# Reading a minibinder interface on an SRR1-like protein

The surface this binder covers runs from a helix and loop rich in aromatic side chains, across a stretch of histidines and acidic residues, to a cluster of strands and loops. It belongs to the SRR1-like domain-containing protein from Pentapetalae, possibly a single domain of it.

Target sequence: MAASAKIVTLDNHTCNGEWTIVLPRRGKQRRNFPKTRTSEAQQQPWVPTDLESDPNRQTKLIEKMQICMKKVENSQFYTNLLEQVRTPEIMDCFHRVLGSESKMQMVIYGIGSIESYETPRIQLSIAILMRKEFSWIGDIEVFDPVLSATESRVLEALGCYVLSVNEHGRRRVTKPTLFYMPHCEAELYDNLLQANWGVEPLNQIVLFGNSFDVYQYLSEFRNSTLVDSSRHIVAVREFTHEYVIKICSNDYFAAFHDSSWHFFSPVLETELQLFKKM

Starting 69-residue minibinder: GKEEKIEEMRQDLEYLEENVDDPVEREIIEDFAEVAEERARTDVPDEKLGALYTIISVKANQVKYSGDW

Co-folded model of the target and the binder:
Amino acid sequence: MAASAKIVTLDNHTCNGEWTIVLPRRGKQRRNFPKTRTSEAQQQPWVPTDLESDPNRQTKLIEKMQICMKKVENSQFYTNLLEQVRTPEIMDCFHRVLGSESKMQMVIYGIGSIESYETPRIQLSIAILMRKEFSWIGDIEVFDPVLSATESRVLEALGCYVLSVNEHGRRRVTKPTLFYMPHCEAELYDNLLQANWGVEPLNQIVLFGNSFDVYQYLSEFRNSTLVDSSRHIVAVREFTHEYVIKICSNDYFAAFHDSSWHFFSPVLETELQLFKKM
Amino acid sequence: GKEEKIEEMRQDLEYLEENVDDPVEREIIEDFAEVAEERARTDVPDEKLGALYTIISVKANQVKYSGDW
């Protein structure tokens, strides 16, 4: 594939009998008007934009992650999270999703830049610590189009598998799967739901992410793109049991406010198809 | 409380206005700003204000931390 085109900015100087400085018109304008996002993009192989290979960056990021995981492991937030997951009611939900399987796969979408920001590091730390704590959590796959080559190598060193395709959240499950998606946009949740719109696949999903209750207020907004990207979220709510996680400090509020465990229990395929009449 | 959520929504909207170039996304952000400003001047139920806060906060987080999906 061709390399990205260089953008040339031209400075113009004109003389009109007096000195005049002419600046590029593009300084205040948007640099690039994006094309309409295409659904075809989910078929393209993904590679990191930042391909730099510097062992010092990798070592420092591993150290940042180790420090963050230790801090999170010792936190009241993590203690409360484990306590919640271990309640009989929530453990029964996990066992129902597991069915006869001994492990569920974890898939992390939208983790963000763990090198650049602490919030992504906190969110990732929770996922890794939970896999360490619970024997029924299996392999971790992870993806975010922002990830650098360095971040990908660190994620792999931490025991995660970095996906090589941007699935846009459209992962059809064939086995019990925990989708760990803290603070993702509605479209990403909606894509996941659409890809799994059936009694069998929905019953195989655990979702950790933002509460779906907020989307009952979509009528406050008039933008049709926002409404269209939430249709499955709204429709699935009647089949969803959510357990909101507790936030005990500002350090974890930014990472996890309004987050829930979601479990889905539709029974009849006809019930799932009725949302189109609403 | 309410004043803190309103101030945080303003901060998130300012961030979005400064950092989003895509015209489709800018229309969404303008809708957010209009709704948030209207609700800041009214006696909105806590649950509805919390929903607006979360929707706007998540959008700002996606722009800040994540890539273009």

All structures here are computed, and every verdict on binding is a prediction from a modelled interface, not a measurement.

The binder's second helix lies against target residues 220 to 226, while its third helix and tail extend across the rest of the site. Each round edits the parent sequence, the best binder so far.

## Round 1: valine 58 to isoleucine

If valine 58 became isoleucine, would binding suffer?

Prediction: No, it would hold steady, and the parent sequence stays. The larger third-helix side chain keeps target His183 and trades Cys184 for Asn210, apparently an even exchange.

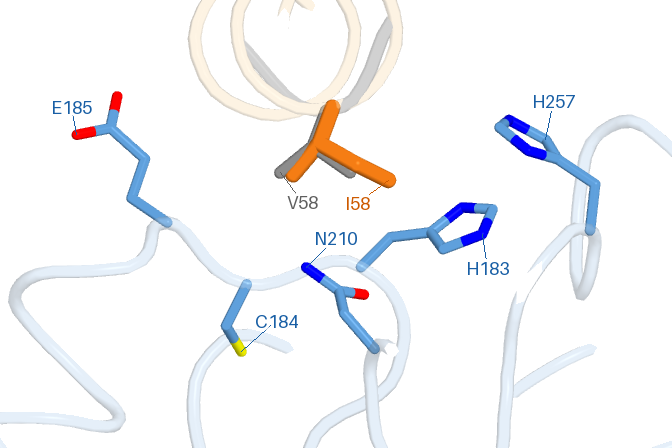
Valine 58 (old, gray) to isoleucine (new, orange), with target His183, Cys184 and Asn210 in blue. Here and below, any dashes link polar atoms that lie close in one sampled model; the text counts only contacts that most of the models share.

## Round 2: alanine 51 to serine, lysine 64 to alanine

Claim: these two third-helix edits make a better binder. Agree or disagree?

Prediction: Disagree; it binds far worse. Serine still meets target Val214 and Tyr217, while position 64 swaps packing against target Tyr117 for a backbone hydrogen bond. The binder shifts and loses packing against target Glu220 and Asn223. Neither edit can be blamed alone.

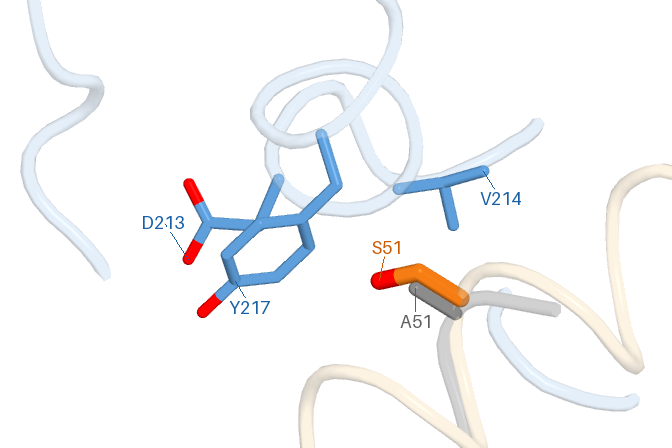
Alanine 51 to serine, beside target Val214 and Tyr217.

## Round 3: leucine 52 to phenylalanine, glutamine 62 to proline

Does this pair do anything to binding at all?

Prediction: Yes, it weakens it greatly, leaving no reliable bound arrangement. Leu52 lies against target Glu220 and Phe221 in the parent sequence, and Gln62 against target Glu185. Proline may disrupt the third helix, or phenylalanine may crowd its neighbours.

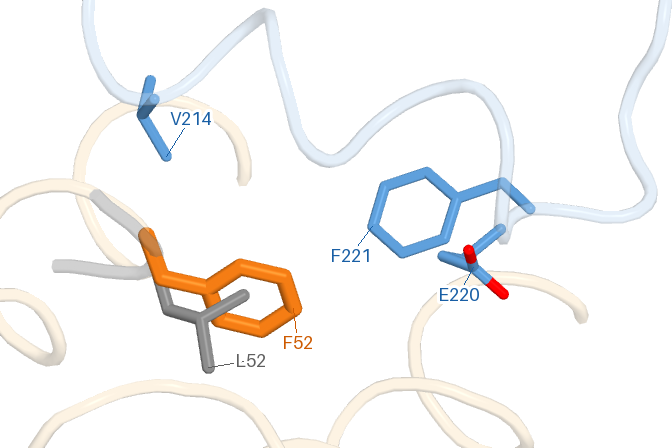
Leucine 52 to phenylalanine, near target Glu220 and Phe221.

## Round 4: alanine 51 to tyrosine

If alanine 51 became tyrosine, would binding suffer?

Prediction: No, it would hold steady, so alanine stays. The ring keeps target Val214 and Tyr217 and reaches Asp213 and Gln216. The binder shifts, however, and losses elsewhere, including Leu52 against target Glu220, may cancel the gain.

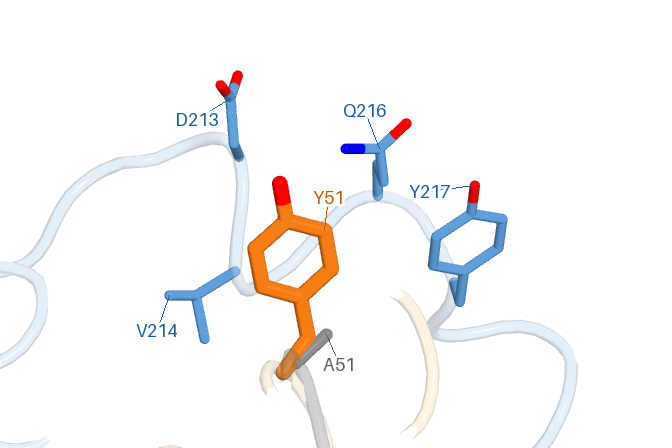
Alanine 51 to tyrosine, with target Asp213, Val214, Gln216 and Tyr217.

## Round 5: glycine 67 to glutamate

Claim: glutamate at this tail position improves binding. Agree or disagree?

Prediction: Disagree; it binds far worse and cannot be placed with confidence. The backbone of Gly67 hydrogen-bonds to target Asp144. Adding a side chain may obstruct that close approach, and a negative charge could add repulsion.

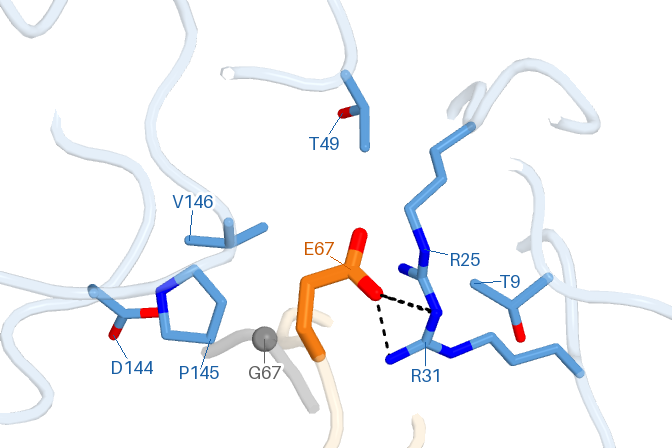
Glycine 67 to glutamate, near target Asp144, Pro145 and Val146.

## Round 6: aspartate 31 to valine

Does valine at this second-helix position affect binding at all?

Prediction: Yes, it weakens it sharply. Asp31 rests against target Phe221 and hydrogen-bonds to the backbone of target Arg222 and Asn223. Valine only grazes this loop, and its side chain cannot accept hydrogen bonds, which probably explains the loss.

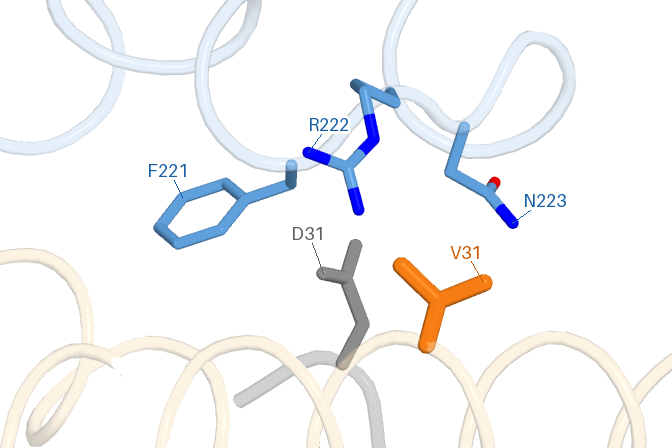
Aspartate 31 to valine, beside target Phe221, Arg222 and Asn223.

## Round 7: leucine 52 to phenylalanine, glutamine 62 to lysine

If both edits were made, would binding suffer?

Prediction: Yes, severely. Lysine might seem a good partner for target Glu185, which Gln62 touches, yet no dependable complex emerges. Phenylalanine replacing Leu52 beside target Glu220 and Phe221 is the suspect shared with round 3, though neither round isolates it.

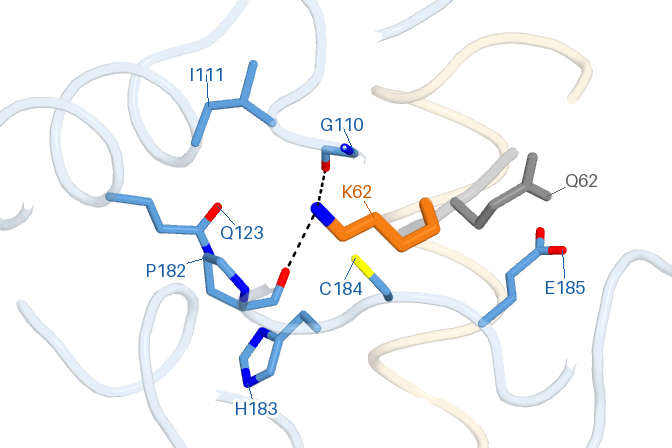
Glutamine 62 to lysine, near target His183, Cys184 and Glu185.

## Round 8: glycine 67 to histidine

Claim: this histidine variant beats the parent sequence. Agree or disagree?

Prediction: Disagree; it binds far worse. Histidine touches target Gly112, but the backbone bond to target Asp144 disappears as the binder shifts. Since glutamate also fares badly, glycine's small size or flexibility probably matters more than charge.

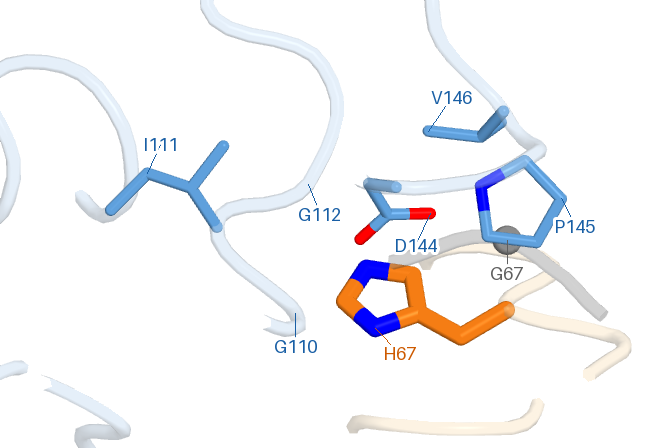
Glycine 67 to histidine, with target Gly112 and Asp144.

## Round 9: glutamate 27 to histidine

Does histidine at position 27 do anything to binding?

Prediction: Not really, it's neutral, and the edit is dropped. Either second-helix residue only brushes target Asn223. Binder Asp31 loses its bonds to the target backbone but gains another to Asn223, perhaps compensating.

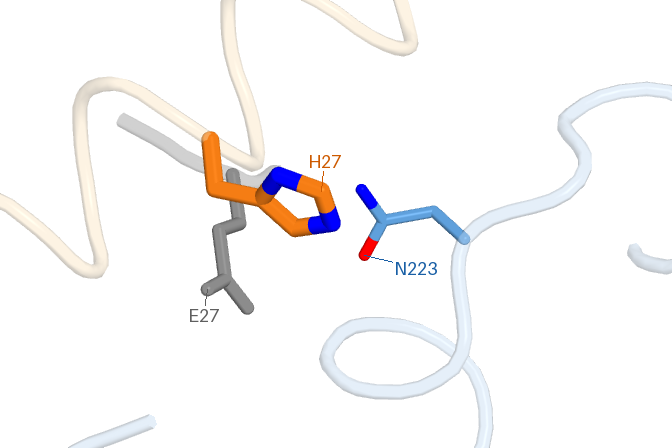
Glutamate 27 to histidine, beside target Asn223.

## Round 10: aspartate 31 to glutamate

If aspartate 31 became glutamate, would binding suffer?

Prediction: No, it would actually improve, and this variant becomes the parent sequence. Glutamate keeps both hydrogen bonds to the backbone of target Arg222 and Asn223. Its extra length may let the binder settle differently: some contacts go, but binder Val24, Ile28 and Ile55 newly meet target Thr225, Leu226 and Tyr215, respectively.

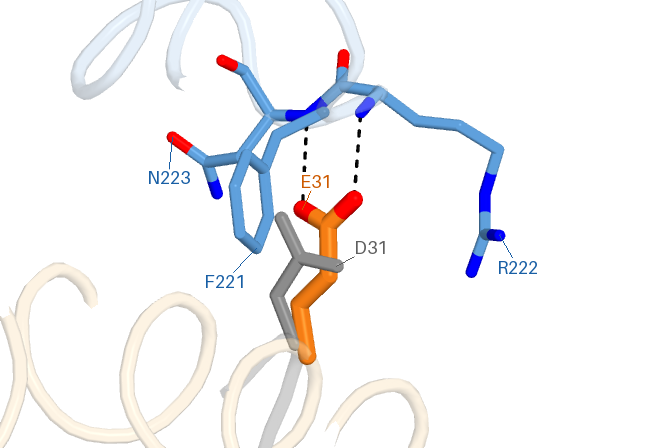
Aspartate 31 to glutamate near target Phe221, Arg222 and Asn223, with the old binder overlaid on the new pose.

## Round 11: alanine 51 to glycine

Claim: glycine here makes a better binder. Agree or disagree?

Prediction: Disagree; it binds far worse, with no trustworthy placement. Glycine removes the methyl group resting on target Val214 and Tyr217 and may loosen the helix. Given that tyrosine is tolerated, this position seems to need a side chain for packing.

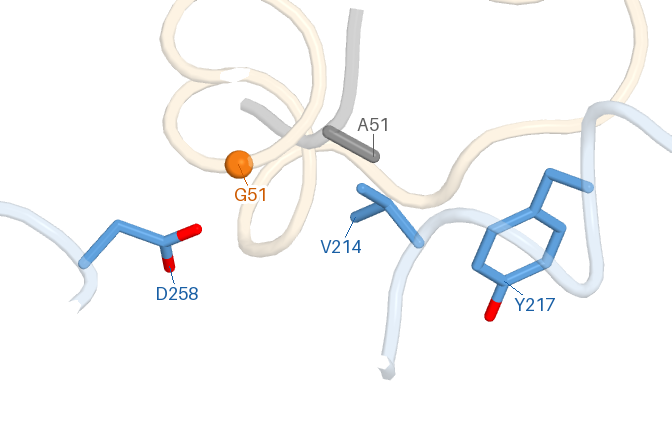
Alanine 51 to glycine, beside target Val214 and Tyr217.

## Round 12: asparagine 61 to tyrosine, tryptophan 69 to arginine

Do these edits change binding at all?

Prediction: Yes, they weaken it greatly. Tyr61 gains packing against target Phe253, Ala254 and His257. However, the terminal Trp69 nestles among target Tyr109, Phe143, Pro145 and Leu188, whereas arginine merely skims target Gly112. Emptying that largely hydrophobic pocket probably outweighs any gain.

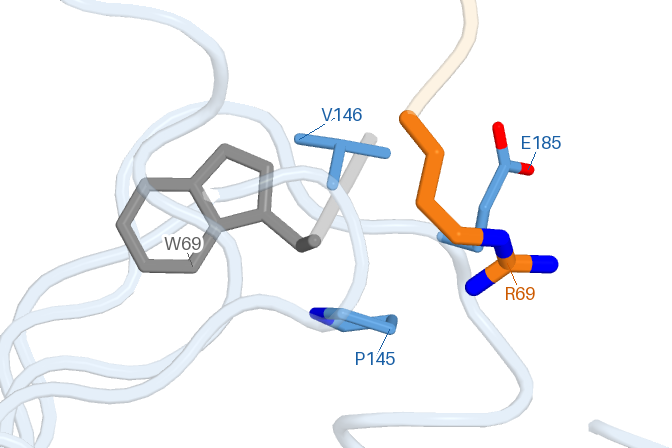
Tryptophan 69 to arginine near target Pro145, Val146 and Glu185, with the old binder overlaid on the new pose.

## Round 13: glutamate 17 to serine

If glutamate 17 became serine, would binding suffer?

Prediction: No, it would hold steady, leaving the parent sequence unchanged. Glu17, in the first helix, has no lasting target contact. Serine and binder Glu30 both pick up target Leu23, which apparently adds little.

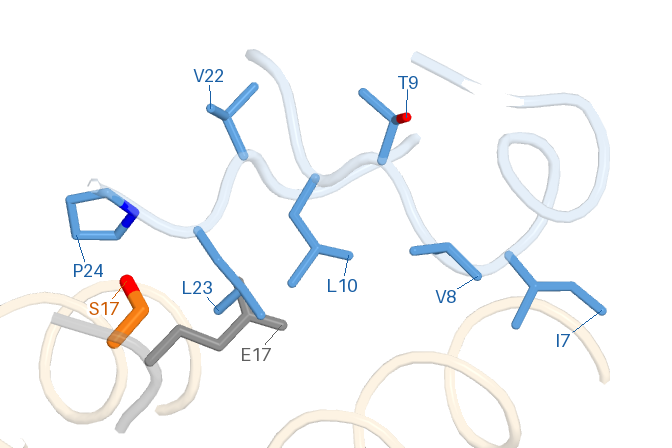
Glutamate 17 to serine, near target Val22, Leu23 and Pro24.

## Round 14: threonine 54 to histidine, tryptophan 69 to threonine

Claim: this pair improves on the parent sequence. Agree or disagree?

Prediction: Disagree; it binds far worse, and its position becomes uncertain. Thr54, in the third helix, fits against target Val214 and His257 and hydrogen-bonds to Asp258. Histidine may be too bulky there, but losing the tryptophan could suffice.

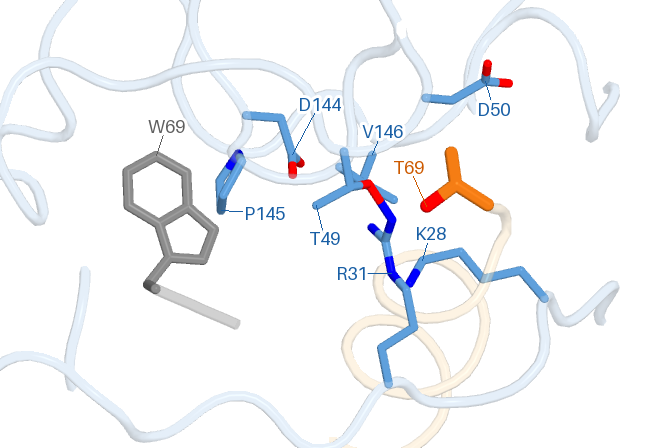
Tryptophan 69 to threonine near target Asp144 and Pro145, with the variant overlaid on the earlier pose.

## Round 15: tryptophan 69 to threonine

Does this edit alone do anything to binding?

Prediction: Yes, it weakens it drastically, again without a convincing complex. Threonine is presumably too small to fill the pocket and hold the tail's backbone bonds to target Asn166 and His168. Histidine's contribution in round 14 therefore remains unknown.

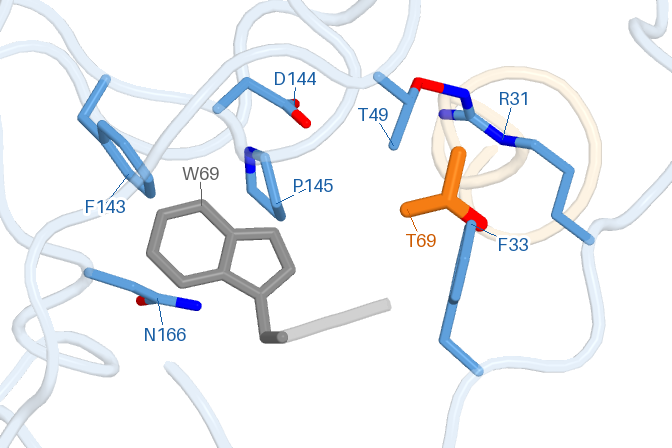
Tryptophan 69 to threonine near target Phe143, Pro145 and Asn166, with the variant overlaid on the earlier pose.

## Round 16: phenylalanine 32 to isoleucine, valine 35 to leucine

If both second-helix edits were made, would binding suffer?

Prediction: Yes, it would. Phe32 contacts target Phe221 and Leu226, while isoleucine holds neither. Position 35 keeps target Phe221, so the missing aromatic ring is the likelier cause, though the edits are not separated.

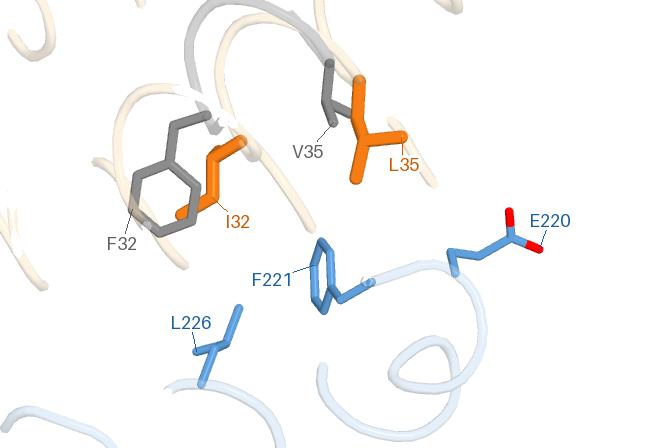
Phenylalanine 32 to isoleucine and valine 35 to leucine, with target Glu220, Phe221 and Leu226.

## Round 17: glutamate 8 to lysine, asparagine 61 to glutamine

Claim: this pair makes a better binder. Agree or disagree?

Prediction: Agree, it binds better, and both edits are kept. Asn61 scarcely reaches target His183 and Ala254; the longer glutamine hydrogen-bonds to His183 and to the backbone of Ala254. Position 8, in the first helix, has no stable target contact either way. Glutamine offers the more visible explanation, but the charge reversal may contribute.

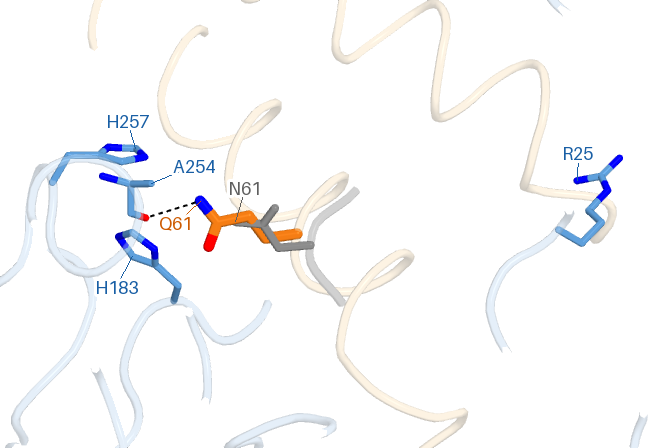
Asparagine 61 to glutamine, with target His183, Ala254 and His257.

## What this target wants

The best design overall combines glutamate 8 to lysine, aspartate 31 to glutamate and asparagine 61 to glutamine. It is predicted to bind better than the start, with a confidently modelled interface.

Final sequence: GKEEKIEKMRQDLEYLEENVDDPVEREIIEEFAEVAEERARTDVPDEKLGALYTIISVKAQQVKYSGDW

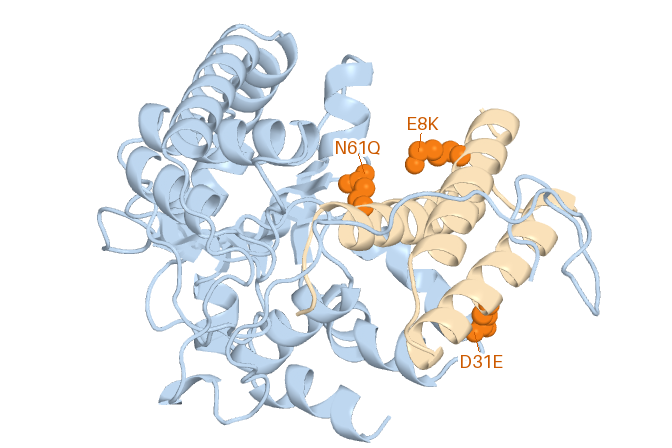
The final complex, with the target pale blue, the binder pale orange and side chains changed from the start as orange spheres.

The predictions favor a binder anchored at both ends of the site. In the tail, Trp69 fills the pocket around target Tyr109 and Phe143, and Gly67 brings its backbone to target Asp144. On the second helix, position 31 favors a hydrogen-bond acceptor for the target's Arg222–Asn223 loop, glutamate above aspartate, and position 32 probably benefits from an aromatic ring.

Between these anchors, the predictions favor a packing side chain at binder position 51 and, tentatively, a long polar one at 61. They argue against replacing Trp69 or Gly67, putting valine at 31 or glycine at 51, and, less certainly, phenylalanine at 52. Extra contacts at binder positions 17 and 51 bring no predicted gain by themselves.